Engineer: How does a nanobody grip a helical surface where greasy leucines and a phenylalanine lie among lysines, arginines and glutamates? It has to cover the hydrocarbon without stranding the charges. The target is an IS3/IS911 family transposase from Treponema, possibly just one domain of it.

Target sequence: MGRKRKDFSDKFKLEVAKEALKKRAKEAEVAAKYSIAPSTLSEWMEQFLEGKLETDEQKALREENERLRAKQDEMLASLGKKQLEVDLLKKKLHLD

Starting nanobody: EVQLVESGGGLVQAGGSLRLSCVASGIISDDHFLAWYRQPPGNERDWVATIVGDLTFYADSVKGRFTVSRDNAKNTLYLQMNSLEPEDTATYYCWDYDLDIWGQGTLVTVSS

Co-folded model of the target and the binder:
Amino acid sequence: MGRKRKDFSDKFKLEVAKEALKKRAKEAEVAAKYSIAPSTLSEWMEQFLEGKLETDEQKALREENERLRAKQDEMLASLGKKQLEVDLLKKKLHLD
Amino acid sequence: EVQLVESGGGLVQAGGSLRLSCVASGIISDDHFLAWYRQPPGNERDWVATIVGDLTFYADSVKGRFTVSRDNAKNTLYLQMNSLEPEDTATYYCWDYDLDIWGQGTLVTVSS
């Protein structure tokens, strides 16, 4: 019941910003709907457009995906190097 | 899985025009937020323009010069860049906010 200050999750901010951008002519109605100051909603919309509004989970997944891709590339390069070493050894030992 | 591929970058003289394309490998819903970003050499990535449905949004630095559009039949996002300036030199990326996927970028160099 009692309410002092709203703490808004990043997921909530993201969804409200997306709604407001899709309903640009009705931005004030969106602010009223969620009991958010118009200036606060405008800030969230700008942050969303600038790519500065994402959840920690989204950021972590994106970074993990990039790390996995880099590791895959490193592993493929290492495999290629080992194959070259095997080919050179075969020639040295006359096994081909 | 959907992938984005940018193209159309190159070397252009100041005052010139260039059109960038971003082709999606699959269907992108019309209610997705699709955007162009750019990263100038040695600098942070900057937002350029966003489109969702028929609505477009632009950074102040490009308003009046750049136009974002899409062709749903071709699964393609466009950026028409006019009156190019040397500070527009950057690698340009497309991004689907809803799928959180980025293209690999296309380099635009604007010479004076």
């Amino acid at each position: 019941m009692g309410r002092k200050r709203k703490d808004f999750s990043d997921k909530f901010k993201l969804e409200v910003a997306k709604e407001a951008l899709k309903k640009r002519a009705k931005e004030a109605e969106v602010a009223a709907k969620y009991s958010i100051a118009p200036s606060t909603l405008s800030e969230w919309m700008e942050q969303f457009l600038e790519g500065k509004l994402e959840t920690d989970e989204q950021k972590a997944l994106r970074e993990e995906n990039e790390r996995l891709r880099a590791k895959q590339d490193e592993m493929l390069a290492s495999l290629g190097k080992k194959q070259l070493e095997v080919d050179l050894l075969k020639k040295k030992l006359h096994l081909d | 899985e959907v992938q984005l591929v940018e193209s159309g970058g190159g070397l252009v003289q100041a005052g010139g025009s260039l059109r960038l394309s971003c082709v999606a490998s699959g269907i992108i819903s019309d209610d997705h937020f699709l955007a162009w970003y750019r990263q100038p050499p040695g600098n942070e990535r900057d937002w350029v323009a966003t489109i969702v449905g028929d609505l477009t949004f632009y950074a102040d630095s490009v308003k009046g010069r750049f136009t974002v559009s899409r062709d749903n039949a071709k699964n393609t996002l466009y950026l028409q860049m006019n009156s190019l300036e040397p500070e527009d030199t950057a690698t340009y990326y497309c991004w689907d906010y809803d799928l959180d996927i980025w293209g690999q970028g296309t380099l635009v160099t604007v010479s004076s």

Analyst: Every structure and outcome here is a computed prediction, with no assay behind it. Numbering is sequential along each chain, with no antibody scheme. Each candidate is compared with the template, the best design so far.

Engineer: The first candidate combines F33L, T50S, F57L and Y97F. What do the original residues touch?

Analyst: Phe33 in CDR1 rests against the target's Lys18, Leu21, Lys22 and Phe48. In CDR2, Thr50 meets target Leu49, while Phe57 covers Leu21, Arg24 and Leu49. Tyr97 in CDR3 lies on Phe48. Predicted binding is greatly reduced, and no reliable pose emerges. All four side chains shrink, so lost packing is plausible, though no single mutation can be blamed.

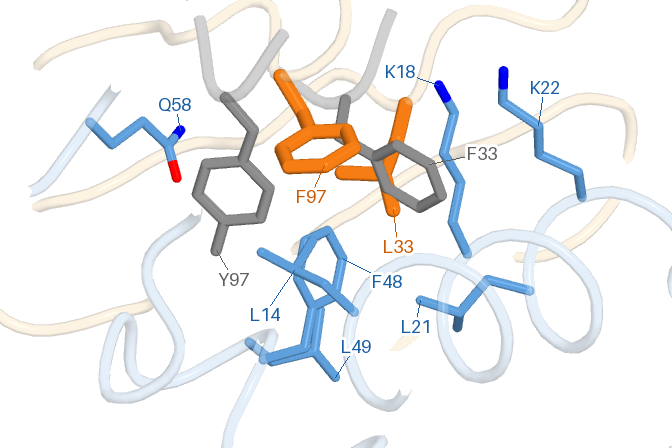
Y97F and F33L near target Lys18, Leu21, Lys22 and Phe48, with old side chains gray, new ones orange and target residues blue. Here and below, any dashes link polar atoms that lie close in one sampled model; only those that persist from model to model count as bonds in the text.

Engineer: What about F33W, T50L, F57L and Y97E, at the same four positions?

Analyst: These replace the same contacts around the target's Leu21, Phe48 and Leu49. The candidate is predicted to bind more weakly, and its placement is uncertain. Glutamate may be a poor neighbor for Phe48, but the other mutations confound that reading.

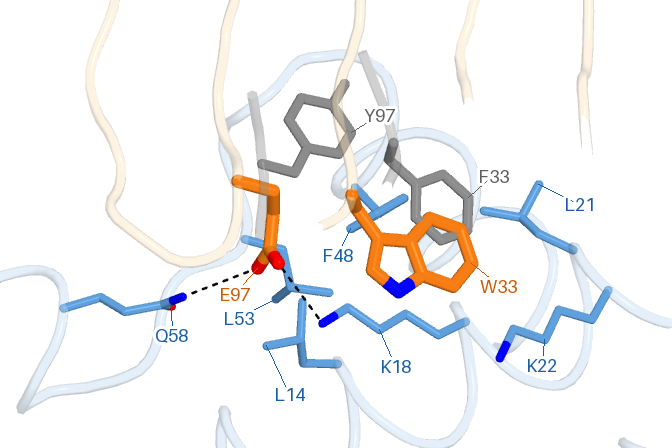
F33W and Y97E beside target Lys18, Leu21, Lys22 and Phe48.

Engineer: And F33A alone?

Analyst: That removes the ring lying between the target's Leu21, Phe48 and two lysines. It is predicted to be strongly deleterious. The model settles on no pose; presumably a methyl group cannot fill the space among those side chains.

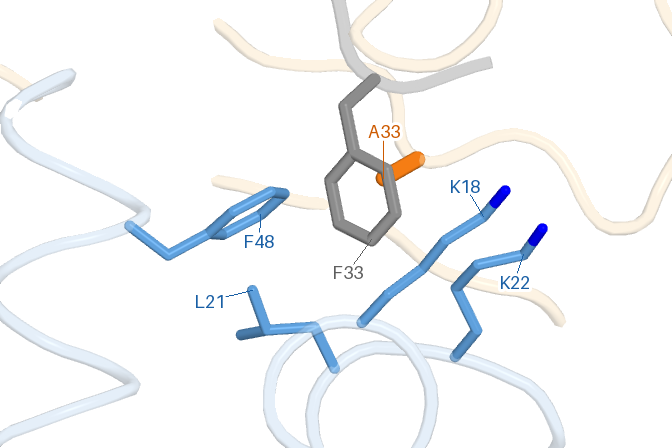
F33A with target Lys18, Leu21, Lys22 and Phe48.

Engineer: What does D31Y do in CDR1?

Analyst: Asp31 hydrogen-bonds through its backbone to target Lys22. The mutation is expected to reduce affinity. There is no trustworthy pose to inspect, but losing a negative charge near that lysine could matter.

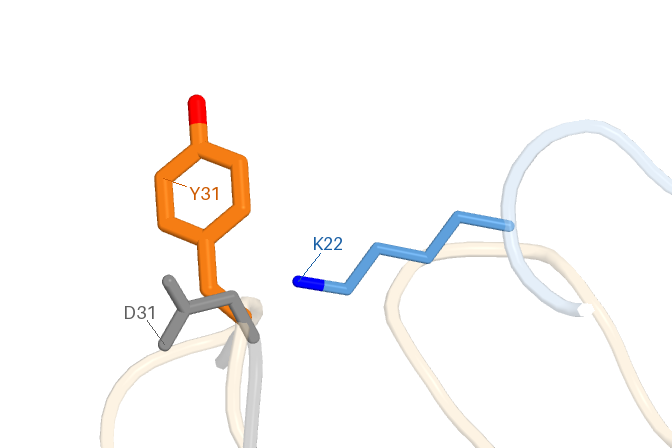
D31Y next to target Lys22.

Engineer: How does L55Q fare in CDR2?

Analyst: Leu55 leans on target Lys22. Predicted binding is improved, and this candidate becomes the template. Gln55 lies against target Arg24 instead, and a polar amide may suit that charged rim better than leucine does. The contacts don't fully explain the gain, since binder Asp98 loses its salt bridge to Lys18, and Tyr37 and Trp95 lose packing on target Glu50 and Gly51.

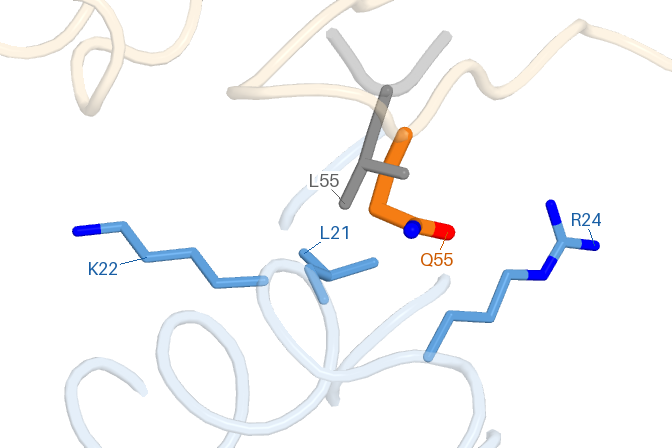
L55Q with target Leu21, Lys22 and Arg24.

Engineer: With Gln55 in place, what about D31W?

Analyst: Asp31 still has its backbone bond to target Lys22. Tryptophan is predicted to impair binding severely, leaving no dependable pose. Like tyrosine, it removes the charge and adds bulk, and either could be responsible.

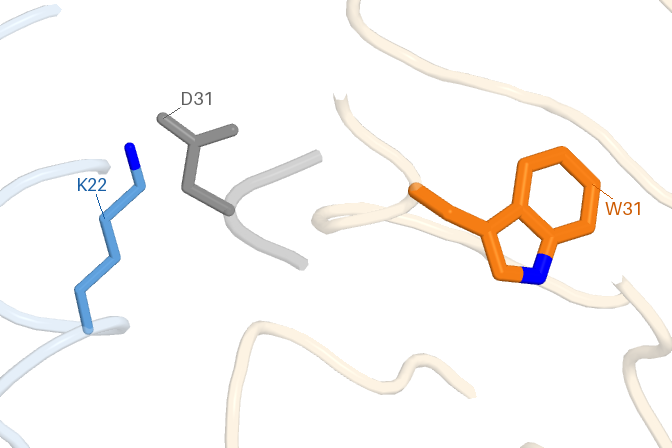
D31W near target Lys22, with the variant laid onto the earlier design's pose.

Engineer: Suppose the mutation is F33I.

Analyst: It swaps the ring against target Lys18, Leu21, Lys22 and Phe48 for a branched aliphatic group. The candidate is predicted to bind far more weakly. Yet Ile33 touches the same four residues, binder Gln55 gains a hydrogen bond to the Leu21 backbone, and Asp98 pairs with Lys22. Those contacts don't account for the drop. Taken with alanine, it suggests that the broad, flat shape of phenylalanine matters.

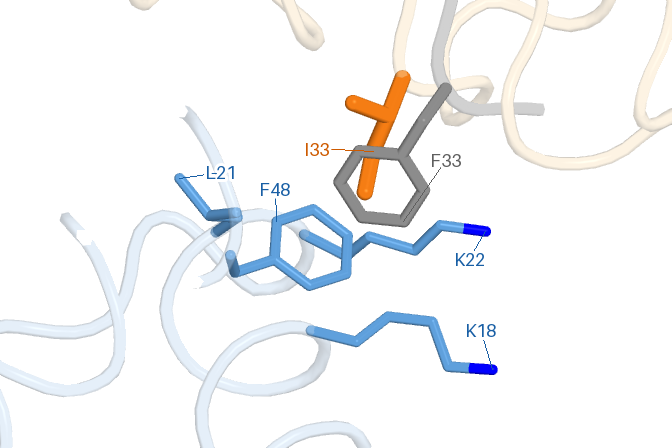
F33I among target Lys18, Leu21, Lys22 and Phe48.

Engineer: And the same substitution in CDR2, F57I?

Analyst: Phe57 spans the target's Leu21, Arg24 and Leu49. Predicted binding is sharply reduced. Ile57 reaches all three, while binder Gln55 leaves Arg24 and Tyr37 regains Glu50. An aromatic face can lie along an arginine as well as cover leucines, which isoleucine probably does less well.

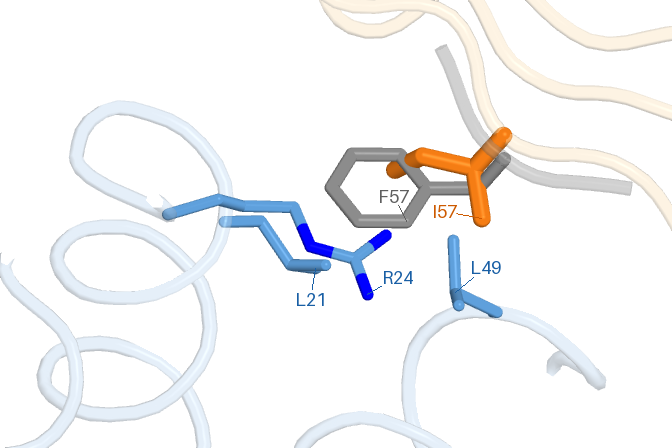
F57I against target Leu21, Arg24 and Leu49.

Engineer: What about a charge there, F57D?

Analyst: It replaces the ring beside target Arg24 and the two leucines with a carboxylate. This is predicted to be highly deleterious, and the binder finds no clear position. Any attraction to the arginine is probably outweighed by lost packing and the cost of a charge against hydrocarbon.

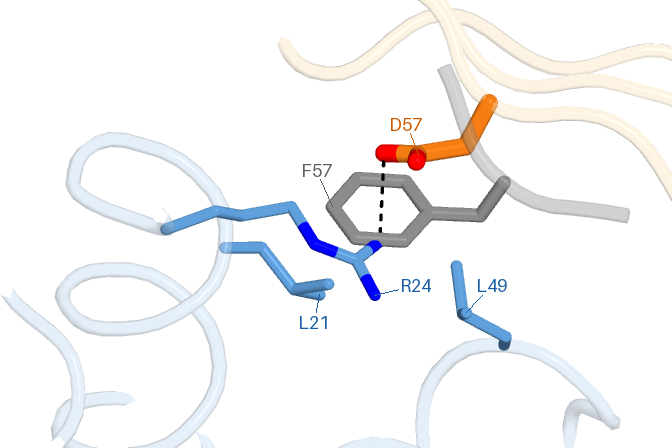
F57D with target Leu21, Arg24 and Leu49.

Engineer: And F57A?

Analyst: That leaves only a methyl where the ring meets those three target residues. It is expected to reduce affinity greatly, again without a credible pose. The loss of the ring is what isoleucine, aspartate and alanine have in common, so it is the likeliest cause.

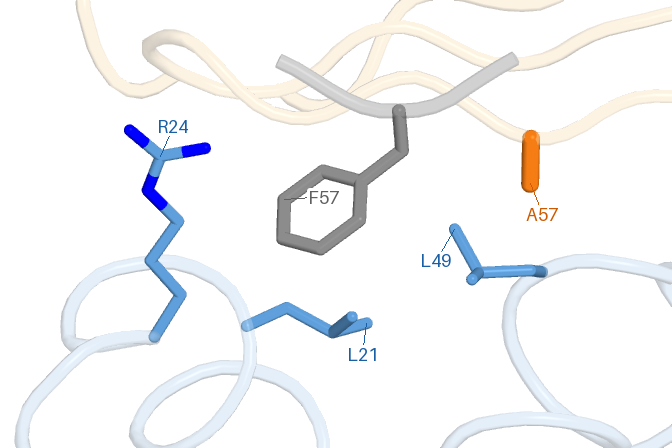
F57A facing target Leu21, Arg24 and Leu49.

Engineer: What happens with D31G?

Analyst: It deletes the side chain of the residue whose backbone bonds to target Lys22. Predicted binding is reduced. Gly31 only grazes the lysine, and binder Phe57 slips off Arg24. Since both small and large replacements lose ground, bulk cannot be the whole story; aspartate's charge, or its effect on loop shape, probably helps.

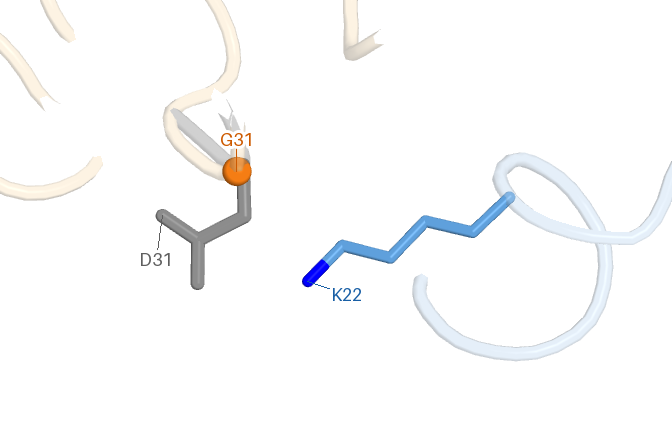
D31G beside target Lys22.

Engineer: How about T50I by itself?

Analyst: Thr50 sits against target Leu49, and isoleucine trades its hydroxyl for an ethyl group. The mutation is predicted to impair binding badly. With no convincing pose the reason is uncertain, but the position may lack room or need the hydroxyl.

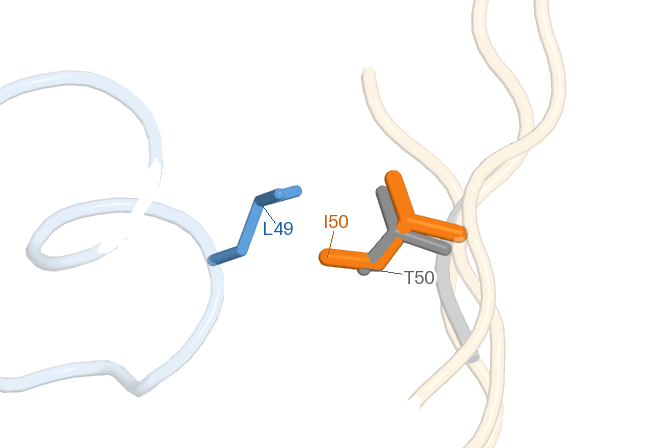
T50I next to target Leu49.

Engineer: Over in CDR3, what does D100Y do?

Analyst: Asp100 has no stable target contact in the template, and in the starting design it lies near the like-charged Glu54. The mutation is expected to enhance affinity, so it joins Gln55 in the template. Tyr100 hydrogen-bonds to target Glu54 and lies against both Glu54 and Gln58. Elsewhere, binder Tyr97 bonds to the Leu49 backbone, Asp98 recovers Lys18 and Tyr37 recovers Glu50, though Gln55 leaves Arg24. Exchanging a potentially repulsive charge for a ring that reaches the target is the likely benefit.

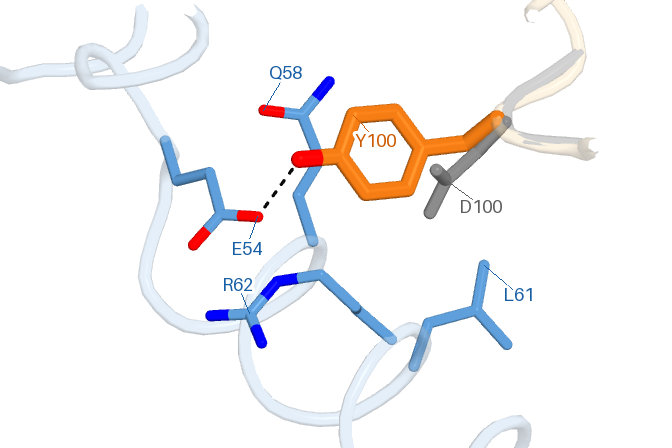
D100Y with target Glu54, Gln58, Leu61 and Arg62, the old binder laid onto the new pose.

Engineer: Next comes F33W with T50Y, T56N and Y97F.

Analyst: Phe33 and Thr50 hold their usual contacts. Thr56 now bonds through its backbone to target Arg24, and Tyr97 lies on Phe48 while bonding to the backbones of Phe48 and Leu49. The candidate is predicted to bind much more weakly. Trp33 keeps the same neighbors, and Tyr50 touches Leu21 and Leu49 while bonding to Arg24 and the Leu21 backbone. But Asn56 has no lasting contact, Phe97 keeps only the packing, framework Tyr37 and Trp47 both lose Glu50, and Tyr37 loses its bond to Gly51. The larger rings may push the framework away, although no mutation is isolated.

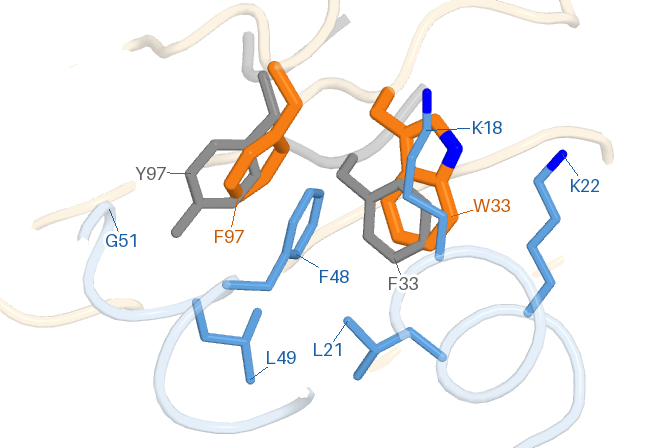
F33W and Y97F around target Leu21, Lys22, Phe48 and Leu49.

Engineer: What of F33W, T56Q, F57T and W95N together?

Analyst: These alter both phenylalanines on target Leu21, the residue bonded to Arg24, and Trp95, which just brushes Arg62. Predicted binding is heavily reduced, with no well-defined pose. Losing the ring at 57 could suffice, judging from the single mutations, but the others may contribute.

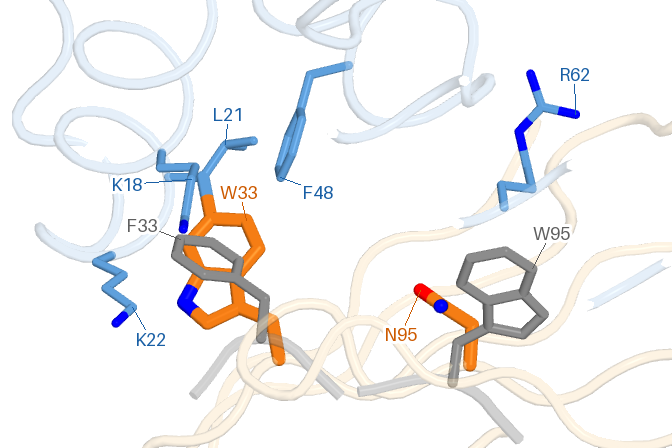
F33W and W95N with target Lys18, Leu21, Phe48 and Arg62.

Engineer: And D31L, F33Y, V52I and F57I?

Analyst: Asp31 now only skims target Lys22, Val52 rests on that lysine, and the two phenylalanines flank Leu21. The set is predicted to be strongly deleterious and yields no reliable pose. It includes F57I, unfavorable alone, so it says little about Tyr33 or Ile52.

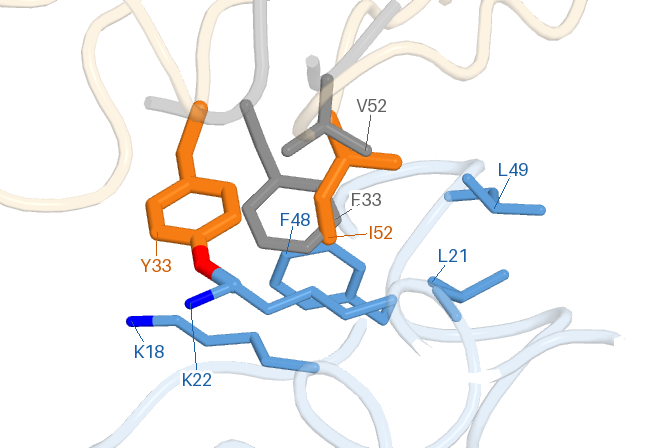
F33Y and V52I near target Leu21, Lys22, Phe48 and Leu49.

Engineer: How does D31Y do with T50Y, W95Q and Y100Q?

Analyst: Asp31 and Trp95 lightly touch target Lys22 and Arg62, Thr50 meets Leu49, and Tyr100 engages Glu54 and Gln58. The combination is expected to reduce affinity substantially, and its docking is unresolved. It repeats the unfavorable D31Y, enlarges position 50 and strips two rings from CDR3, any of which might contribute.

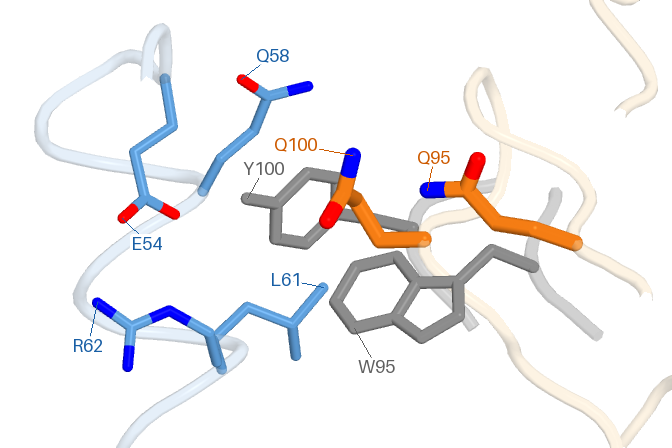
Y100Q and W95Q with target Glu54, Gln58, Leu61 and Arg62.

Engineer: What about T56R, F57Y, Y97M and Y100F?

Analyst: Thr56 bonds to target Arg24, Phe57 covers Leu21, Arg24 and Leu49, Tyr97 engages Phe48 and Leu49, and Tyr100 meets Glu54 and Gln58. This candidate is predicted to bind more tightly, and all four mutations enter the template. Tyr57 keeps the ring's packing and adds a hydrogen bond to the Leu21 backbone. Met97 lies on Phe48 without the old hydrogen bonds, Phe100 touches Glu54, Gln58 and Arg62, and Arg56 makes no consistent contact. Framework Arg45 and Trp47 gain bonds to the target backbone at Gly51 and Leu49. The added backbone bonds may explain the gain, but the credit belongs to the group.

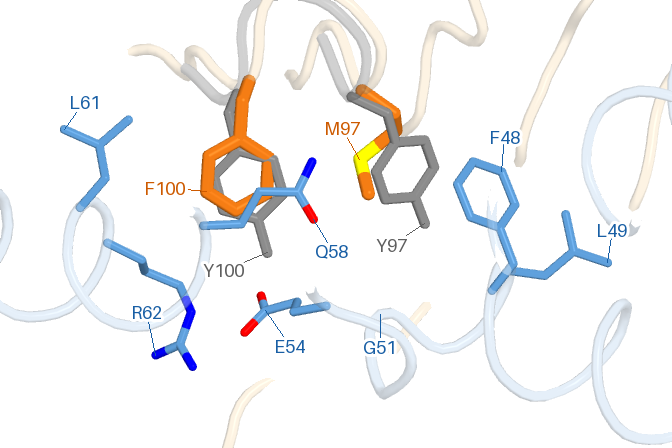
Y100F and Y97M with target Phe48, Leu49, Glu54, Gln58 and Arg62.

Engineer: And restoring the hydroxyl with F100Y?

Analyst: Phe100 lies across target Glu54, Gln58 and Arg62. Predicted binding is essentially unchanged, so the template keeps phenylalanine. Tyr100 retains that packing and bonds to Glu54, while binder Met97 loses Phe48 and Arg45 no longer sits close to the like-charged Arg62. The ring seems to matter more than the hydroxyl, perhaps because that bond merely replaces one to water.

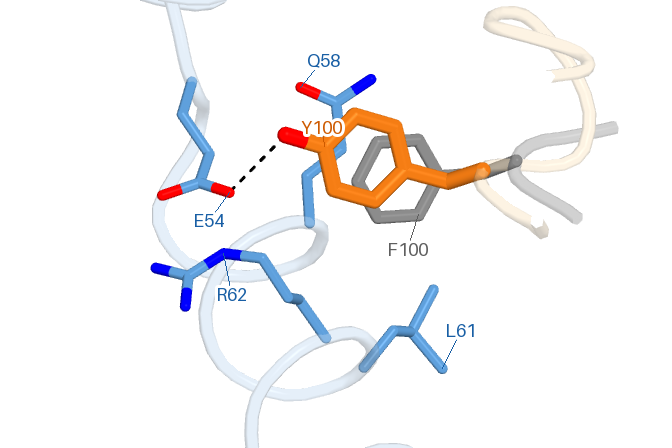
F100Y beside target Glu54, Gln58, Leu61 and Arg62.

Engineer: Which design comes out best overall?

Analyst: The one carrying L55Q, T56R, F57Y, Y97M and D100F. It is predicted to bind far more tightly than the starting nanobody, with a confidently modelled interface.

Final nanobody: EVQLVESGGGLVQAGGSLRLSCVASGIISDDHFLAWYRQPPGNERDWVATIVGDQRYYADSVKGRFTVSRDNAKNTLYLQMNSLEPEDTATYYCWDMDLFIWGQGTLVTVSS

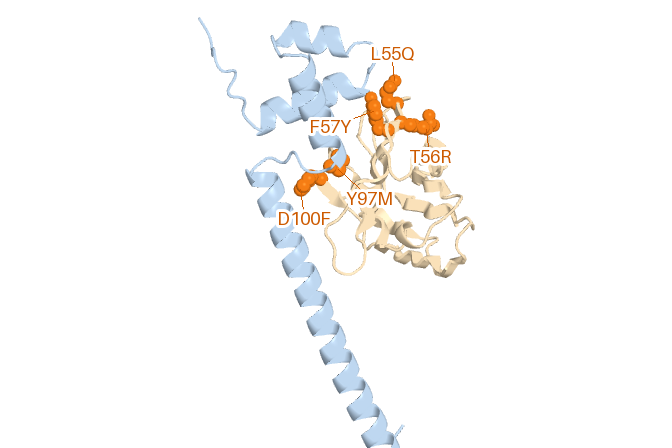
The whole final complex, with the target pale blue, the binder pale orange and side chains that differ from the start as orange spheres.

Engineer: So what does this target want from a binder?

Analyst: The predictions favor aromatic rings over the target's Leu21, Phe48 and Leu49: phenylalanine at binder position 33, and tyrosine or phenylalanine at 57. Another ring at 100, with or without a hydroxyl, suits the Glu54, Gln58 and Arg62 patch. Position 50 does best with its compact threonine, 55 prefers glutamine to leucine, and methionine at 97 fits against Phe48 in the winning combination.

Around that core, binder Asp31 and Asp98 pair with target Lys22 and Lys18. The framework contributes too: Tyr37, Arg45 and Trp47 bond to the target backbone at Leu49 or Gly51, Arg45 pairs with Glu54, and Trp102 lies along Arg62, Asn65 and Arg69.

The predictions argue against losing the ring at 33 or 57, replacing Asp31, enlarging position 50, or leaving an acid at 100 near Glu54. A hydrophobic substitute can touch all the same residues and still be predicted to bind far more weakly, so shape appears to matter as much as greasiness.